Q: What is the target, and where is its site?

A: It is a putative restriction endonuclease domain-containing protein from Actinomycetes. The site combines an exposed strand with a neighboring helix. All structures and binding changes here are computed, not measured in the lab.

Q: The target sequence is: MEYAKMRAIAEQLGAYAEQLEGTWTVEIGASGPILAMMCPSKRHEGTVRRIRNQLNEQIPETHPGYICENGPEIEHPALGRMRRPDAVVIPESVLDEPGLAVDASQVLAVVEIVSPSNPENDYREKMSEYPAMGIGHYMIVDPRAGTVEVHSEPCGSHYGHKEPYIFGDTVPLGPWAVDTSDFRRYGKPPA

The starting minibinder, our first parent sequence, is: NYAEFTLKFKDNDGNPIVPPVTIDSEKSSFKEILEAFLKKLEEKEGKSKMAKSLAKALREILKKM

Computed backbone of the complex, before any changes:
Amino acid sequence: MEYAKMRAIAEQLGAYAEQLEGTWTVEIGASGPILAMMCPSKRHEGTVRRIRNQLNEQIPETHPGYICENGPEIEHPALGRMRRPDAVVIPESVLDEPGLAVDASQVLAVVEIVSPSNPENDYREKMSEYPAMGIGHYMIVDPRAGTVEVHSEPCGSHYGHKEPYIFGDTVPLGPWAVDTSDFRRYGKPPA
Amino acid sequence: NYAEFTLKFKDNDGNPIVPPVTIDSEKSSFKEILEAFLKKLEEKEGKSKMAKSLAKALREILKKM
């Protein structure tokens, strides 16, 4: 019952973190629970909002009853993982259910925005985790470089398809499209 | 029957605040887990404003347990 014990510790950490200044998130990674400070930049928040708004305009036509939402954790007990992606596409009804995490089997897509200073560790683990959870689409936005990658066709611990894009492109994500012409790179002035 | 795993604490840049804490889920109470975290925070308290703030908050919480 290793995951159940990790999950219980993660819940206690979440309750402890409510007593702290700032905003904290709890995940369960490959080695165990992670308590992380969440202080996203304005640029990060704006990018999430632009993606979420565009997806929510399109999802009702393709997947009635689904929504793009930021904030919920997703979990896969058999893999022993719980993650909090920047955005998820899930049934809206799940938001009304008790509990904190959404079962990964209900997740159609995840979106991650790479952080400015230490992106690679989370990025590498998630690259194998999300396909192993059976999540059909994984969009990675990197405002440092002004790039987007979209991964699809999960097969075990790998995605079978990868397509790169740059800011300014209209990026396909499953049956949807995300216009990135107004995405901003992190605080890098022109040379 | 042991479940041995690590607890990681990260700042907003994704860097460790303290070295990971090893947990034996069969033997460690949540209070003991927090005490182990506090011990690592106290080693950094003079060098890290975040460690100092977290240690202060954690001492208050542990008093109530």

Binder Asp11, Leu34 and Ala57 graze target Met37, Tyr16 and Leu20, respectively. Should we expect Asp11Glu, Leu34Arg and Ala57Arg to improve binding?

A: No, expect a steep decline, with no reliable pose. Arginines may suit these hydrophobic neighbors poorly, but no mutation is isolated.

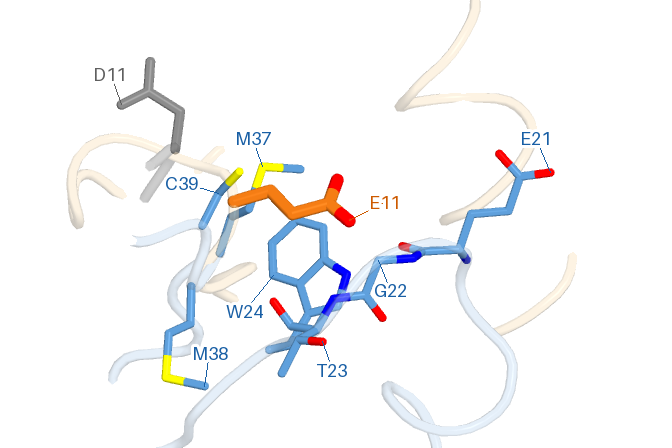
Asp11Glu overlaid on the parent's pose near target Trp24 and Met37, with the old side chain gray, the new orange and target residues blue. Here and below, any dashes link polar atoms that lie close in one sampled model; only those that persist from model to model count as bonds in the text.

Q: Binder Glu4 has no steady contact, while Phe30 packs against target Gln12 and Leu13. Does the Glu4Asn, Phe30Tyr design retain less affinity than the parent?

A: Yes, it is predicted to retain less. Tyr30 hydrogen-bonds to the backbone of target Gln12 but leaves Leu13, perhaps a poor trade. Asn4 makes no steady contact.

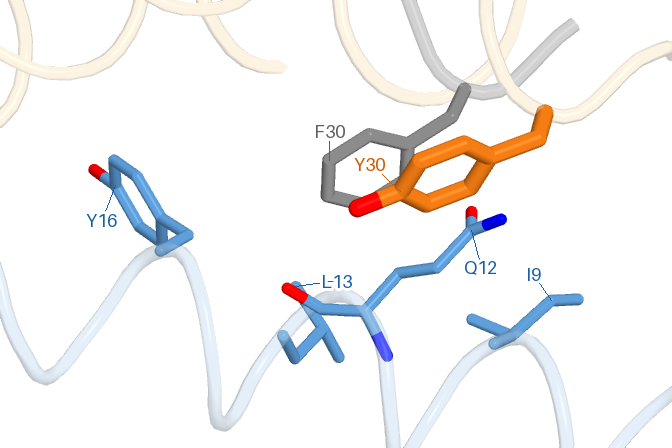
Phe30Tyr near target Gln12 and Leu13.

Q: Binder Leu7 rests against target Leu13 and Pro33. Would Leu7Phe make the complex more or less stable?

A: Less stable, as modelled. The ring keeps both partners, so contacts don't explain the loss; it may be too bulky.

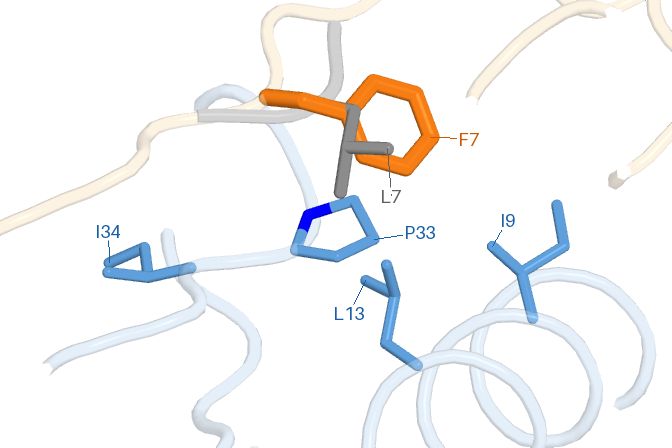
Leu7Phe near target Leu13 and Pro33.

Q: Binder Ile61, on the second helix, meets target Tyr16 and Gln19. What's the verdict on Ile61Tyr?

A: Favorable: stronger predicted binding, and this design becomes the parent sequence. Tyrosine keeps both partners, and its broad ring probably covers them better.

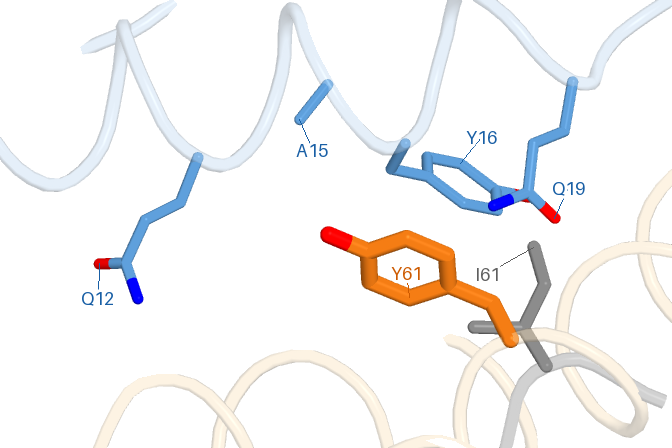
Ile61Tyr near target Tyr16 and Gln19.

Q: Binder Leu7 touches target Leu13 and Pro33; Phe30 touches Ile9, Gln12 and Leu13; Leu54 touches Leu20 and Trp24. Characterise the outcome of Leu7Phe, Phe30His and Leu54Ile.

A: Severely impaired predicted binding, without a dependable pose. Leu7Phe was already unfavorable alone, and the others may further disturb hydrophobic packing.

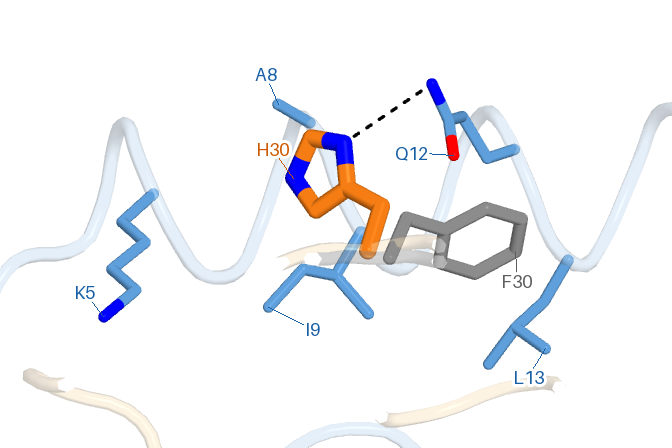
Phe30His near target Ile9, Gln12 and Leu13.

Q: On the binder's strand, Phe5 contacts target Met6, Ile9, Gly32 and Pro33, and Phe9 contacts Leu35. Lys8 pairs with the target strand, packs against Ile34 and hydrogen-bonds to Ser31. Should Phe5Met, Lys8Asn and Phe9Met help?

A: No, expect a decline. Met5 shifts to target Met1, Met6 and Ser31, and Met9 keeps Leu35. Asn8 retains the backbone pairing but loses Ile34 and Ser31, so thinner packing may contribute.

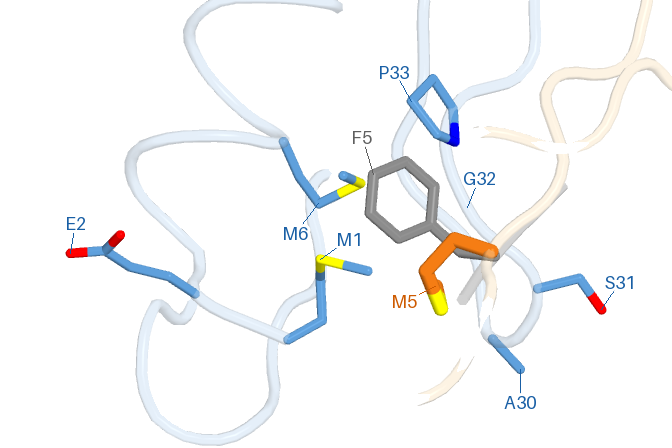
Phe5Met near target Met1, Met6 and Ser31.

Q: Binder Phe9 touches target Leu35, Ser25 hydrogen-bonds to Lys5, and Leu54 touches Leu20 and Trp24. Does the Phe9Trp, Ser25Gln, Leu54Met design retain less affinity?

A: Yes, far less is predicted. Trp9 also reaches target Leu13 and Tyr16, Gln25 trades Lys5 for Met1, and Met54 adds a backbone hydrogen bond to Tyr16. Tryptophan may crowd the interface, though blame can't be assigned.

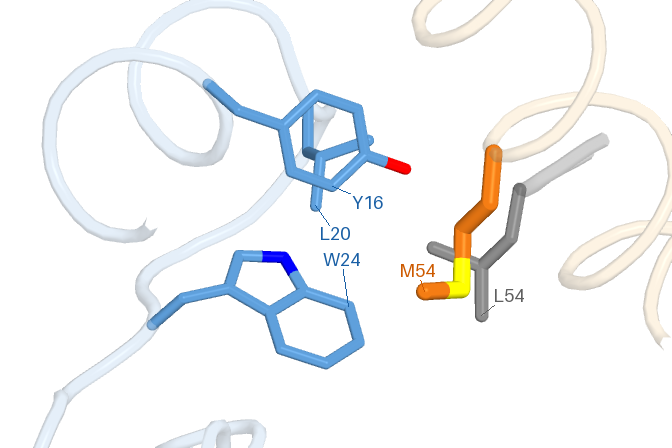
Leu54Met near target Tyr16, Leu20 and Trp24.

Q: Binder Lys8 still contacts target Ser31 and Ile34 and pairs with Pro33 and Leu35. How would Lys8Met affect the complex's stability?

A: It is modelled as less stable. Pairing and packing survive, but binder positions 8 and 6 each lose a hydrogen bond to target Ser31, a plausible cost.

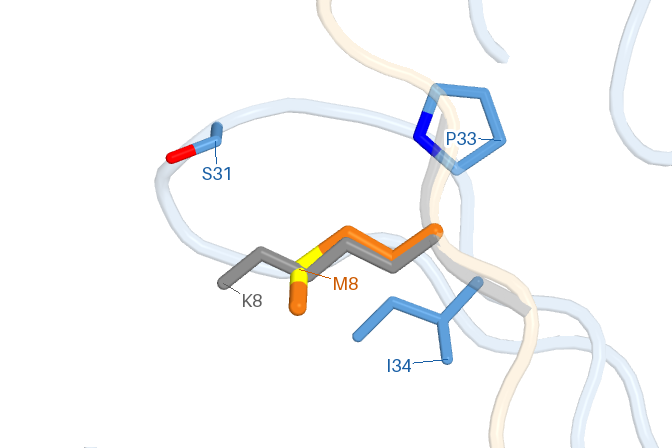
Lys8Met near target Ser31, Pro33 and Ile34.

Q: Binder Met50 lies against target Met37, and Leu54 against Leu20 and Trp24. What's the verdict on Met50Leu with Leu54Met?

A: Favorable: binding is predicted to strengthen, and both join the parent sequence. Leu50 adds target Trp24, while Met54 keeps its partners and makes a backbone hydrogen bond to Tyr16. Together they may enclose Trp24 better. Evidently Met54 doesn't always bring the loss seen earlier.

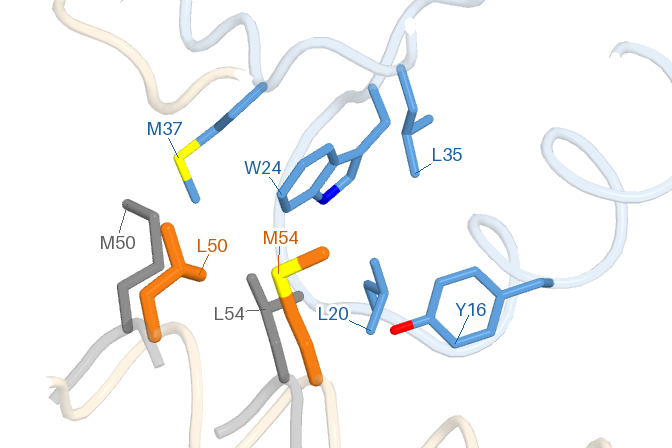
Met50Leu and Leu54Met near target Tyr16, Trp24 and Met37.

Q: Binder Lys8 keeps those same partners, and Ala57 only brushes target Tyr16, Gln19 and Leu20. Characterise Lys8Met with Ala57Thr.

A: Impaired predicted binding. Thr57 packs against all three, but the same Ser31 bonds vanish, as does one from binder Tyr61 to target Gln12. Lys8Met could account for the decline.

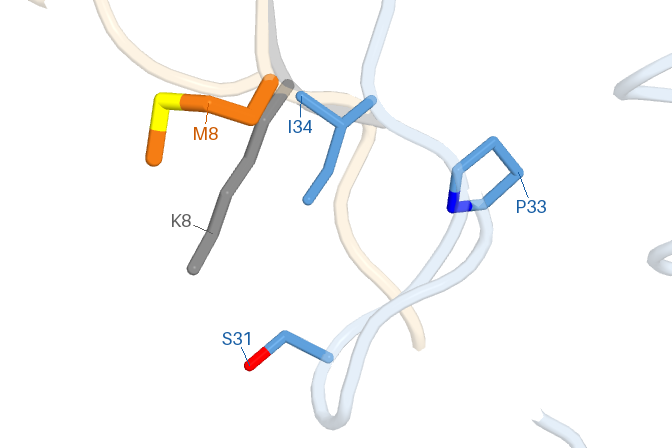
Lys8Met near target Ser31, Pro33 and Ile34.

Q: Binder Phe5 contacts target Met6 and Gly32; Leu7 contacts Ile9, Leu13 and Pro33; Phe37 contacts Tyr16. Should we expect improvement from Phe5Leu, Leu7Lys and Phe37Tyr?

A: No, expect a large decline, with no trustworthy pose. Burying lysine among nonpolar residues is a likely cause, though it isn't tested alone.

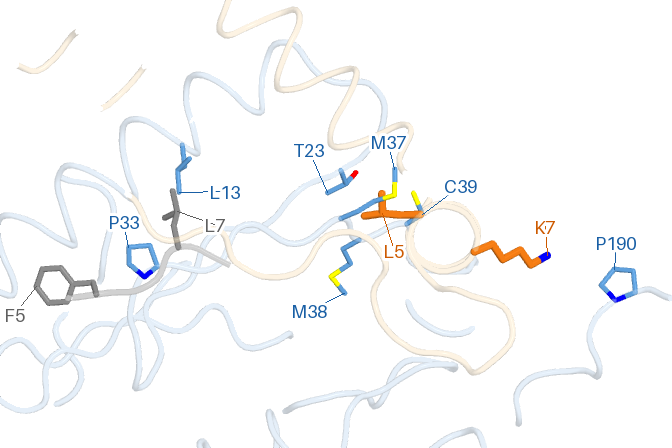
Phe5Leu and Leu7Lys overlaid on the parent's pose, with target Leu13, Pro33 and Met37.

Q: Binder Tyr2 lacks a steady contact, Phe37 packs against target Tyr16, and Leu41 grazes it. Does the Tyr2Glu, Phe37Met, Leu41Phe design retain less affinity?

A: No, it is predicted to hold more, and becomes the parent sequence. Binder Met37 spans target Leu13 and Tyr16, while Glu2 just brushes Met1, and Phe41 Tyr16. Flexible methionine may fit the helix better, but the credit belongs to the set.

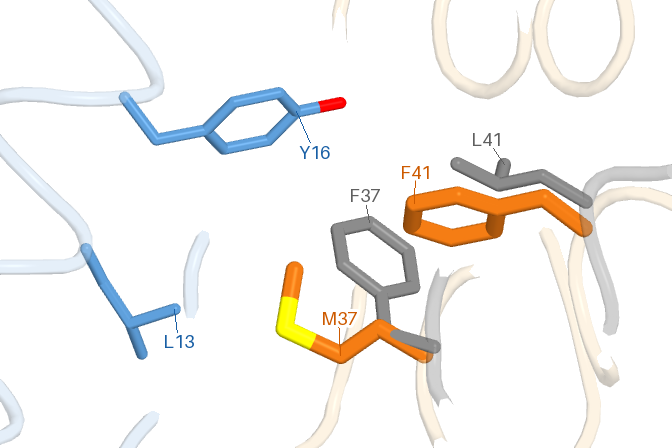
Phe37Met and Leu41Phe near target Leu13 and Tyr16.

Q: Binder Phe30 now packs against target Gln12, and Ser53 skims Leu20. With Phe30Leu and Ser53Pro, is the complex more or less stable?

A: About equally stable in the prediction, so the parent stays. Leu30 adds target Ile9, but binder Leu50 loses Trp24; these may offset each other.

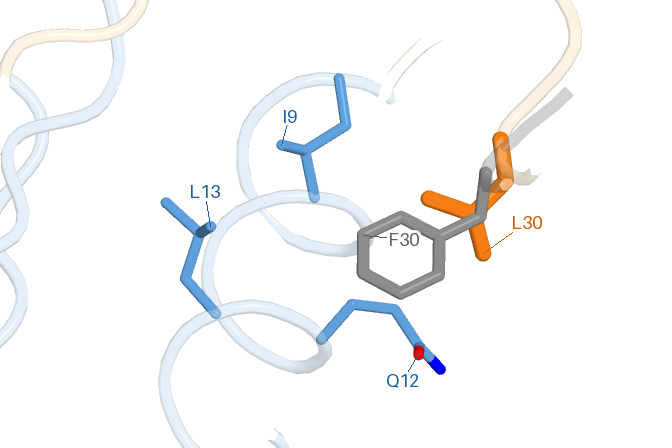
Phe30Leu near target Ile9 and Gln12.

Q: Binder Asn1 has no steady partner, Lys8 pairs with the target strand and touches Ile34, and Ser25 contacts Met1 and Lys5. What's the verdict on Asn1Met, Lys8Leu and Ser25Met?

A: Unfavorable: weaker predicted binding. Leu8 keeps its contacts, and Met25 swaps target Met1 for Glu2 while retaining Lys5. Binder Phe5 loses target Met1, and Asn12 its hydrogen bond to Cys39, which may matter.

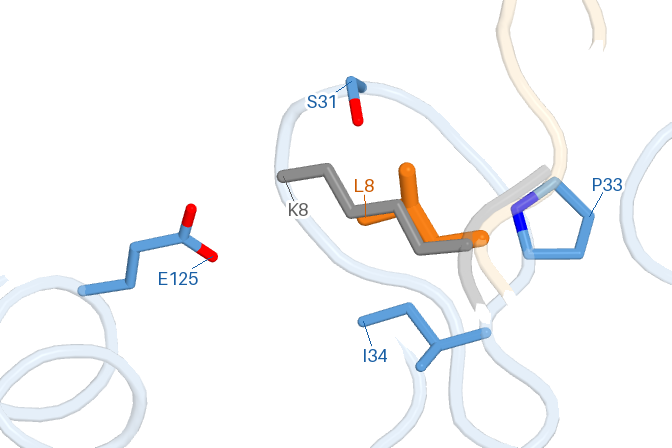
Lys8Leu near target Pro33, Ile34 and Glu125.

Q: In this parent, binder Lys8 contacts target Pro33, Ile34 and Leu35, but not Ser31. Characterise Lys8Met here.

A: Essentially unchanged predicted binding, and it isn't kept. Met8 preserves those contacts, though binder Thr6 again loses a Ser31 bond. Perhaps replacement costs less because this lysine has no Ser31 bond to lose.

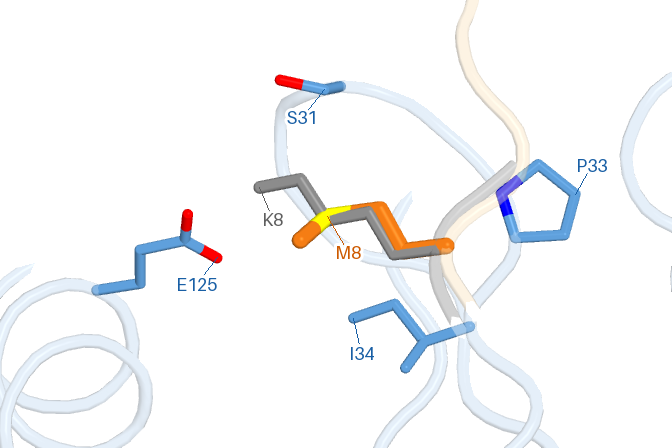
Lys8Met near target Ser31, Ile34 and Glu125.

Q: Binder Phe5 covers target Met1, Met6, Ile9 and Pro33. Should we expect Phe5Met alone to help?

A: No, expect no meaningful change, so Phe5 remains. Methionine keeps all but Met6, suggesting this patch needs hydrophobic bulk more than a ring.

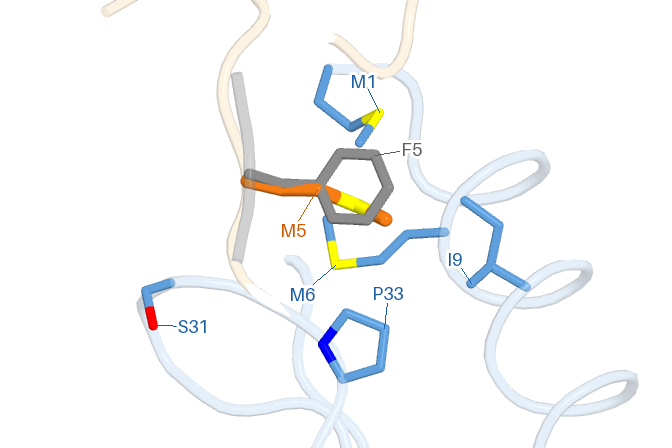
Phe5Met near target Met1, Met6, Ile9 and Pro33.

Q: Binder Thr6 hydrogen-bonds to target Ser31 through backbone and side chain, and Phe30 touches Gln12. Does the Thr6Ser, Phe30Tyr design retain less affinity?

A: No, about the same is predicted, and the parent stands. Ser6 keeps only the backbone pairing, which may suffice, while Tyr30 moves to target Ala8 and Ile9.

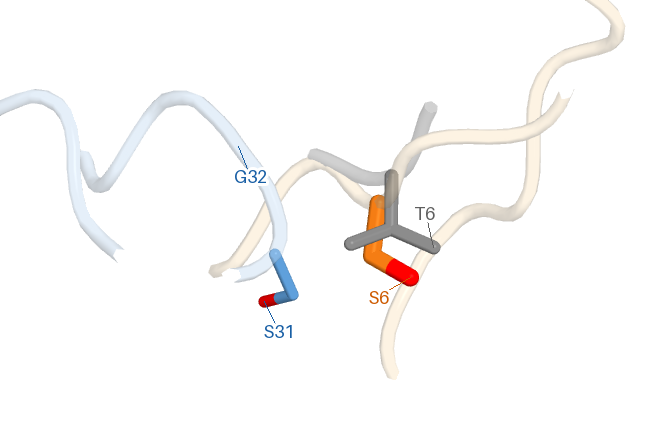
Thr6Ser near target Ser31 and Gly32.

Q: Which design is best overall?

A: The one carrying Tyr2Glu, Phe37Met, Leu41Phe, Met50Leu, Leu54Met and Ile61Tyr. It is predicted to bind far better than the start, with a confidently modelled interface.

Its sequence is: NEAEFTLKFKDNDGNPIVPPVTIDSEKSSFKEILEAMLKKFEEKEGKSKLAKSMAKALREYLKKM

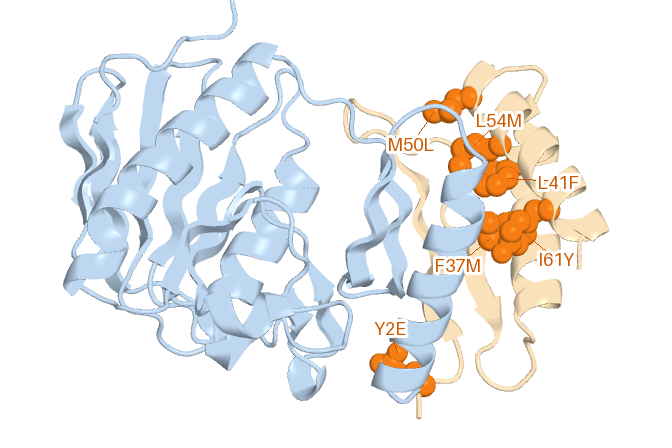
The final complex, with the target pale blue, the binder pale orange and changed side chains as orange spheres.

Q: What does this target want from a binder?

A: The predictions favor a strand whose positions 6, 8 and 10 pair with the backbone of target Ser31, Pro33, Leu35 and Met37, with binder Lys10 forming a salt bridge to target Asp122. Nonpolar side chains at binder positions 5, 7 and 9 pack alongside: phenylalanine or methionine at 5, leucine at 7 and phenylalanine at 9.

On the binder's helices, they favor tyrosine at 61 against target Tyr16 and Gln19, leucine at 50 with methionine at 54 around Trp24, and, as part of a set, methionine at 37 against Leu13 and Tyr16.

Avoid phenylalanine at binder position 7, and keep Lys8, since no design replacing it improves. Less certainly, because they appear only in combinations, avoid tryptophan at 9 and positive charges at 7, 34 and 57, which face hydrophobic parts of the target.